# A nanobody against an archaeal glutaredoxin domain-containing protein

Target sequence: MSKILMYGTPTCGDCILAKQVFAEKNVDYDYIDISNDEDATKKAIELNNGMRRIPVIVFEDHSILVEPNREELLAKLG

Starting nanobody, numbered sequentially rather than by an antibody scheme: QVQLQESGGGLVQPGGSLRLSCAASGSDIADKSMGWYRQAPGKQRELVAAITSRGSLNYADSVKGRFTISRDNAKNTVYLQMNSLKPEDTAVYYCTAIDFRRIDMYWGQGTQVTVSS

Predicted starting complex, target first:
Amino acid sequence: MSKILMYGTPTCGDCILAKQVFAEKNVDYDYIDISNDEDATKKAIELNNGMRRIPVIVFEDHSILVEPNREELLAKLG
Amino acid sequence: QVQLQESGGGLVQPGGSLRLSCAASGSDIADKSMGWYRQAPGKQRELVAAITSRGSLNYADSVKGRFTISRDNAKNTVYLQMNSLKPEDTAVYYCTAIDFRRIDMYWGQGTQVTVSS
Repeated sequence: MSKILMYGTPTCGDCILAKQVFAEKNVDYDYIDISNDEDATKKAIELNNGMRRIPVIVFEDHSILVEPNREELLAKLG
Repeated sequence: QVQLQESGGGLVQPGGSLRLSCAASGSDIADKSMGWYRQAPGKQRELVAAITSRGSLNYADSVKGRFTISRDNAKNTVYLQMNSLKPEDTAVYYCTAIDFRRIDMYWGQGTQVTVSS
């Protein structure tokens, strides 16, 4: 069971980057595909103050990264 | 699934204290990460405090030393003790829960906190 939620789409470049970093660090996450999911899309938008930007990544400590780059992801993962 | 209801908001003078409560129903919170967010008018929603199922804590820098999050799993309730309140703490405060088993995040409806002379 992972402790990370990621809202994204399969074609999003920033989403692909985040998945690659998580795989590189052997970090489990649960992926939520918002492509045809109105409820998931609404939640991702609410987490980013009404703006649809992906990925939205929610951590166990309730911190959130939106469209993070590699350096931001690595710093968060420690 | 889980439903969250905040209470305890209100009007308070600078330097005062308030205790917010978040009563959960529909599911136990014992295995969930619980948190508080706030949103002031015209501002982005921001994390205030979080407490994991194991008790690990996360506070925004702006509230460290003034606010304390706690949980009472037996009462299925989360608290936010807010001391030394400042006008900049004025916001709607939202309780949240992350359910990693169901892969979802839940929000309450919010409670208004107003810090003014």

All structures and effects on binding here are computed predictions, not measurements.

## What does Met105→Val do?

Predicted affinity increases, and this design becomes the reference. In the binder's CDR3 loop, Met105 rests against the target's Leu47, whereas valine only grazes Leu5, Tyr7, Lys43 and Leu47. The binder's Ser33 also gains a hydrogen bond to target His62. The shorter side chain may let the surfaces settle together.

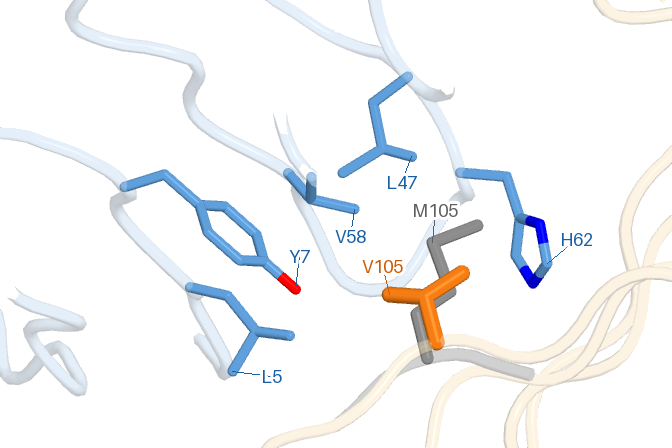
Met105→Val near target Leu5, Tyr7 and Leu47, with the old side chain gray, the new one orange and target residues blue. Here and below, any dashes link polar atoms that lie close in one sampled model; the text counts only contacts that most of the models share.

## How does Ile98→Met fare?

It ranks worse than the reference. Ile98 in CDR3 lies against the target's Val58 and His62. Methionine is also hydrophobic, but longer and more flexible, so shape may matter here. The mutant cannot be placed reliably, leaving its contacts unknown.

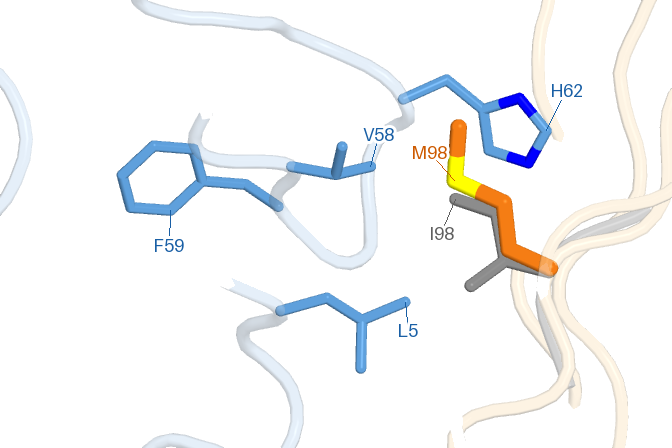
Ile98→Met near target Leu5, Val58 and His62.

## What comes of Thr52→Val + Ile98→Val?

Predicted affinity decreases, and the binding mode becomes uncertain. The first mutation removes a hydroxyl from CDR2 beside target Glu60; the second shortens the side chain touching target Val58 and His62. Either could be responsible.

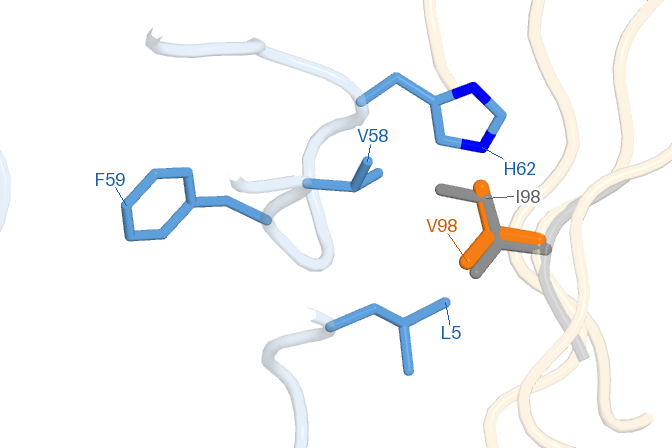
Ile98→Val near target Leu5, Val58 and His62.

## What happens with Thr96→Leu?

The design ranks better and is the new reference. Thr96 in CDR3 hydrogen-bonds to target His62, while leucine makes nonpolar contact with it. The binder's framework Tyr37 switches its hydrogen bond from the backbone of His62 to the side chain, and the backbone of binder Val105 gains one to target Lys43.

These gains apparently outweigh some costs: binder Asn58 and Asp104 lose close contact with target Asp61 and Lys43, respectively, and Asp104 now sits near the like-charged target Asp39.

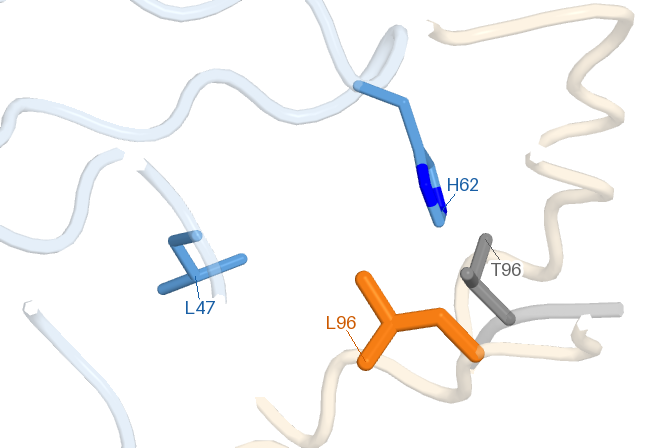
Thr96→Leu near target Leu47 and His62.

## What is the effect of Ile98→Phe?

Predicted affinity decreases sharply, and no dependable pose emerges. An aromatic ring may be too bulky for the space that isoleucine fills against the target's Val58 and His62.

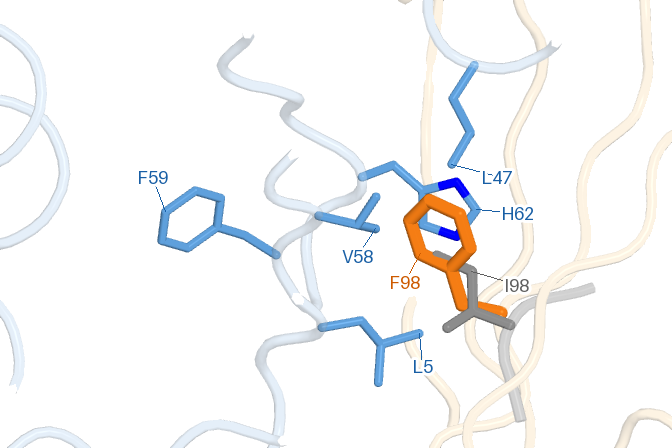
Ile98→Phe near target Leu5, Val58 and His62.

## How does Leu96→Glu + Phe100→Ile compare?

It ranks far worse, with no clear placement on the target. Glutamate puts a charge where leucine meets target His62. Isoleucine replaces a CDR3 ring that spans target Met1, Lys3, Ile4, Leu5 and Glu60. Burying a charge and shrinking a broad contact could both be costly, but this design cannot separate them.

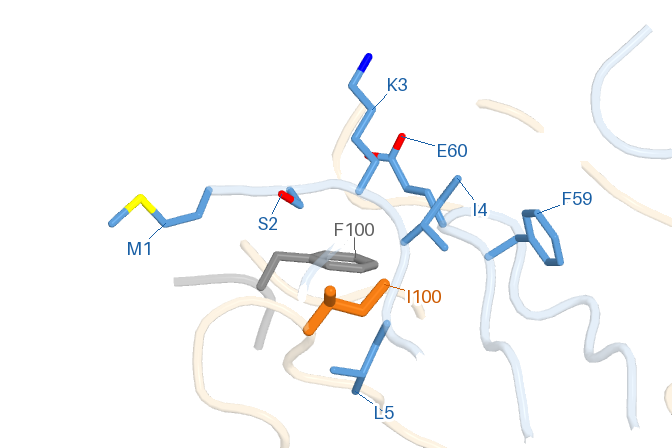
Phe100→Ile near target Met1, Lys3, Ile4, Leu5 and Glu60.

## What follows from Leu96→Tyr + Ile103→Trp?

There is a large decrease in predicted affinity. In the reference, Leu96 touches target His62, and Ile103 in CDR3 lies on target Asp30 and Ile32. Large rings might crowd either site, though the mutant's pose is too uncertain to tell.

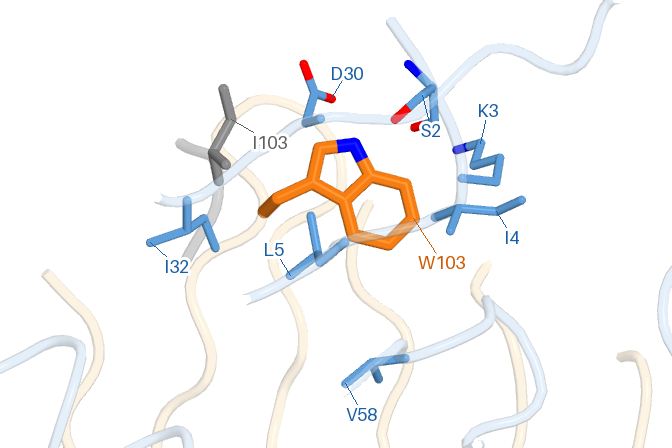
Ile103→Trp, laid onto the reference pose, near target Asp30 and Ile32.

## What does Asp28→Ser + Gly55→Leu change?

Predicted affinity increases, so both mutations join the reference. Neither position 28 in CDR1 nor position 55 in CDR2 touches the target consistently, before or after. Binder Asp104 regains close contact with target Lys43, but the contacts offer little explanation, and neither mutation can be credited alone.

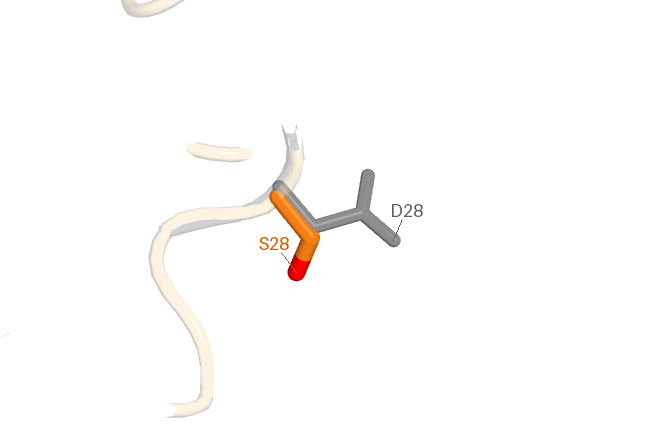
Asp28→Ser, with no target residue close enough to draw.

## Where does Arg54→Asn rank?

It ranks worse, although binder Gln39 gains a hydrogen bond to target Asn49. Arg54 in CDR2 forms a salt bridge with target Glu60 in the starting design, but has no lasting contact in the current reference, and neither does asparagine. The contacts leave this decrease unexplained.

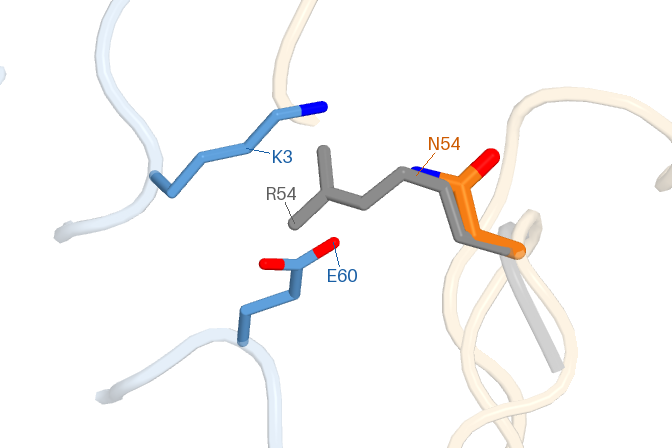
Arg54→Asn near target Lys3 and Glu60.

## What if the mutation is Leu96→Thr?

Predicted affinity decreases steeply. Threonine recovers its hydrogen bond to target His62, but the bonds from binder Tyr37 to His62 and from the Val105 backbone to target Lys43 disappear. Relieving the repulsion between binder Asp104 and target Asp39 does not compensate. Leucine's value seems to lie partly in the contacts it supports around it.

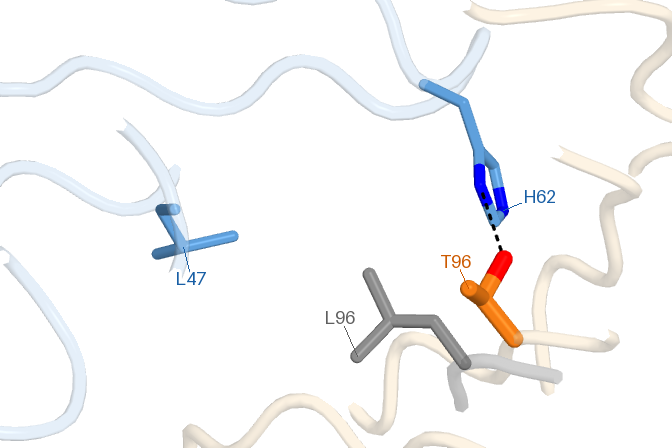
Leu96→Thr near target Leu47 and His62.

## How does Asp104→Glu turn out?

The design ranks worse. Both acids at this CDR3 position form a salt bridge with target Lys43 and sit near target Asp39, but glutamate loses aspartate's snug contact with the lysine. Side-chain length therefore appears to matter even when charge is preserved.

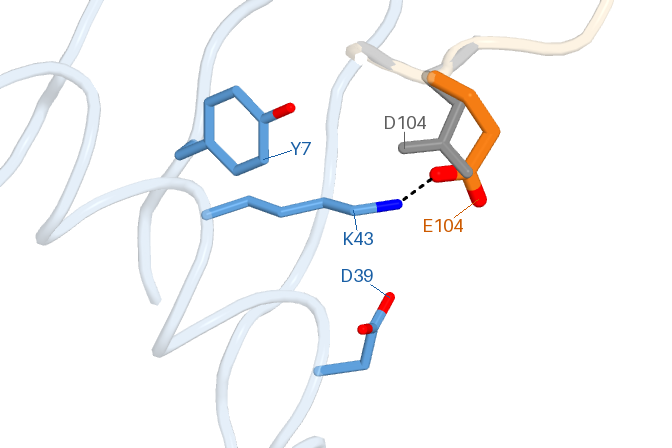
Asp104→Glu near target Asp39 and Lys43.

## What does Ile98→Phe do in the current reference?

It again ranks far worse. Ile98 now nestles against target Leu5 as well as Val58 and His62, while the phenylalanine mutant has no settled pose. With methionine also unfavorable, this site probably prefers a compact, branched side chain.

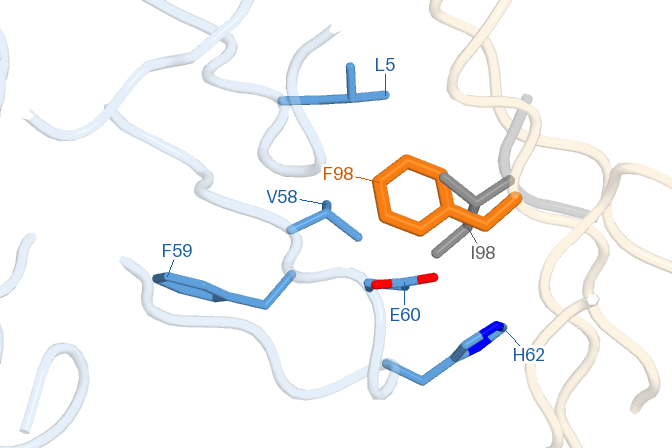
Ile98→Phe near target Leu5, Val58 and His62.

## What is the result of Phe100→Arg?

Predicted affinity decreases greatly, and the binder's position becomes uncertain. Phenylalanine covers the target's N-terminal stretch from Met1 to Leu5 and touches Glu60. Arginine could in principle pair with that glutamate, but it gives up the aromatic ring and brings positive charge toward target Lys3.

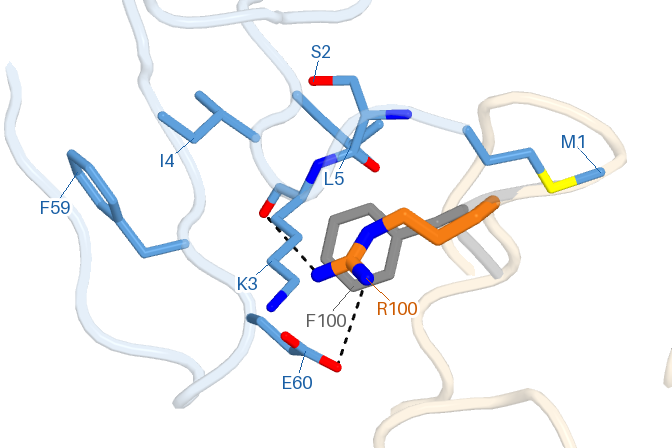
Phe100→Arg near target Met1, Lys3, Leu5 and Glu60.

## How does Leu96→Thr + Asp104→Val perform?

It ranks far worse. Thr96 again bonds to target His62, while binder Tyr37 loses its bond there and binder Val105 loses its hold on target Lys43. Val104 cannot form the salt bridge and only brushes target Leu5 and Lys43, although binder Ile103 gains contact with Leu5. Leu96→Thr alone already causes a large drop, so valine's share is unclear.

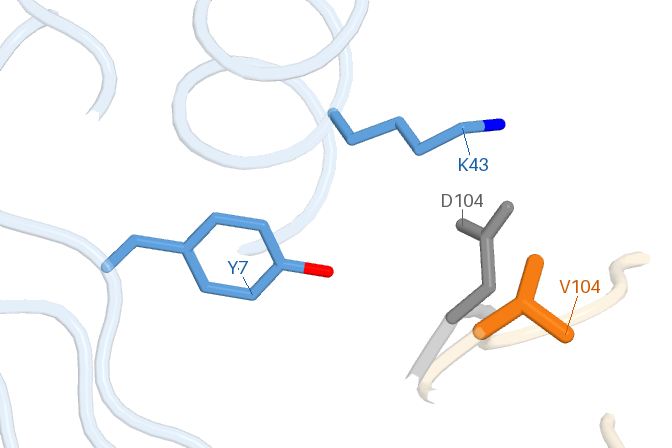
Asp104→Val near target Tyr7 and Lys43.

## What happens with Leu96→Met + Asp104→His?

The decrease in predicted affinity is large. Met96 still touches target His62 and His104 still touches target Lys43, but the salt bridge is gone, along with the repulsion from target Asp39. Framework Trp107 of the binder also loses contact with target Glu46. The missing charge pair may contribute, but neither mutation is tested alone.

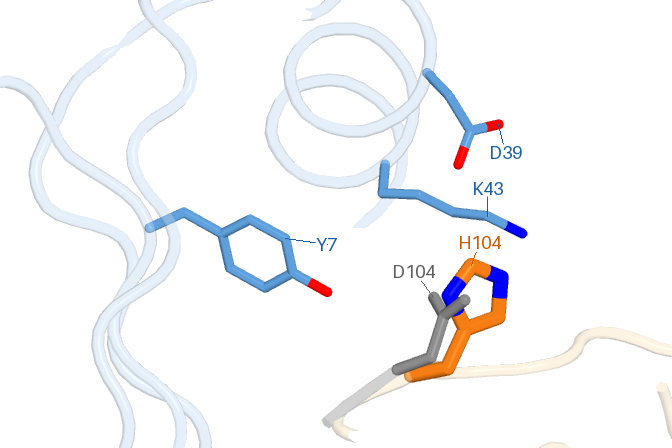
Asp104→His near target Tyr7, Asp39 and Lys43.

## What comes of Phe100→Asp?

This design ranks far worse and cannot be positioned with confidence. Aspartate is too small to cover the target's Met1 to Leu5 stretch, and could be repelled by target Glu60. Since both charges fare badly here, losing the broad nonpolar ring is the likelier common cause.

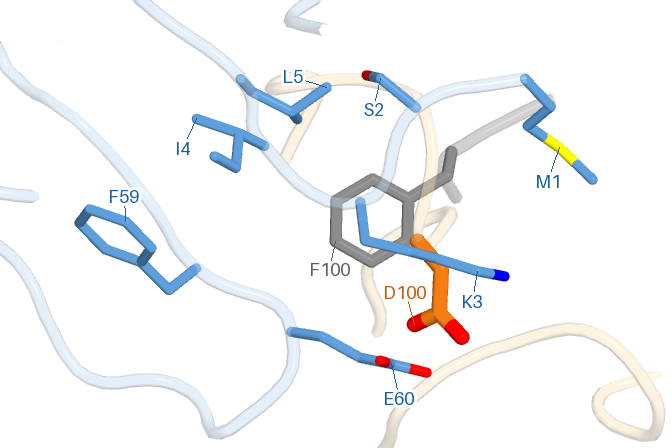
Phe100→Asp, laid onto the reference pose, near target Lys3, Leu5 and Glu60.

## What is the effect of Leu96→Ile?

Predicted affinity decreases sharply. Isoleucine still contacts target His62, yet binder Tyr37 loses its hydrogen bond to that residue, and binder Val105 loses both its backbone bond and its close contact with target Lys43. Like threonine, isoleucine branches next to the backbone, which may disturb this arrangement. Hydrophobicity alone seems insufficient.

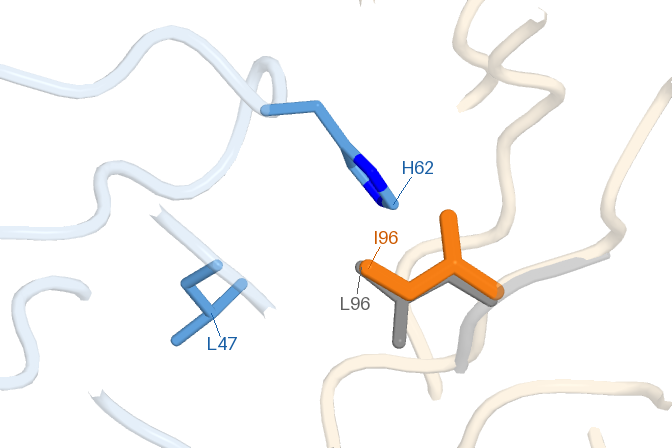
Leu96→Ile near target Leu47 and His62.

## How does Phe100→Asn + Ile103→Tyr fare?

It ranks far worse, without a trustworthy pose. Asparagine removes the ring covering the target's N-terminus, and tyrosine adds bulk where Ile103 meets target Asp30 and Ile32. The result fits the other Phe100 substitutions, so it says little about tyrosine itself.

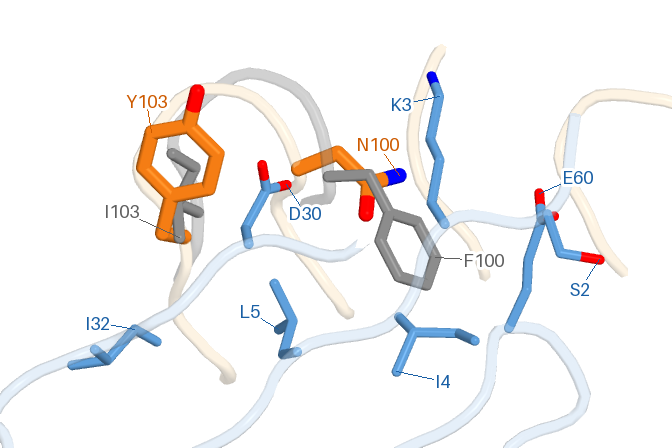
Phe100→Asn + Ile103→Tyr near target Lys3, Leu5, Asp30 and Ile32.

## Which design ranks best overall?

The design carrying Asp28→Ser + Gly55→Leu + Thr96→Leu + Met105→Val ranks far better than the start and has a confidently predicted interface.

Its sequence: QVQLQESGGGLVQPGGSLRLSCAASGSSIADKSMGWYRQAPGKQRELVAAITSRLSLNYADSVKGRFTISRDNAKNTVYLQMNSLKPEDTAVYYCLAIDFRRIDVYWGQGTQVTVSS

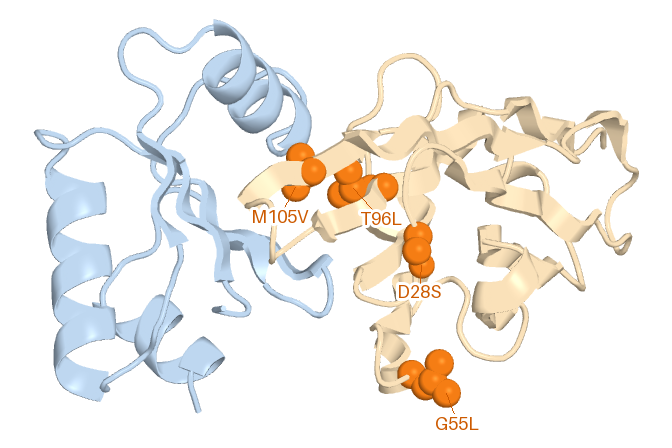
The final complex, with the target pale blue, the binder pale orange and the mutated side chains as orange spheres.

## What does this target want from a binder?

The predictions favor a close fit around target His62. Binder Leu96 rests against it, Ser33 and Tyr37 hydrogen-bond to it, and framework Leu47 and CDR2 Ala50 flank it. They also favor compact Ile98 against target Leu5, Val58 and His62, and aromatic Phe100 across the target's N-terminus.

At target Lys43, the preferred binder residues are a short acid, Asp104, for the salt bridge and a small Val105 whose backbone accepts a hydrogen bond. Ile103 covers target Asp30 and Ile32, though its replacements appear only alongside other mutations. Ser28 and Leu55 are favored as a pair, and Arg54 over asparagine, for reasons the contacts do not show.

The modelled results argue against threonine or isoleucine at binder position 96, longer or aromatic side chains at 98, charged residues at 100, and a longer acid at 104. Even chemically conservative swaps can lower predicted affinity on this surface.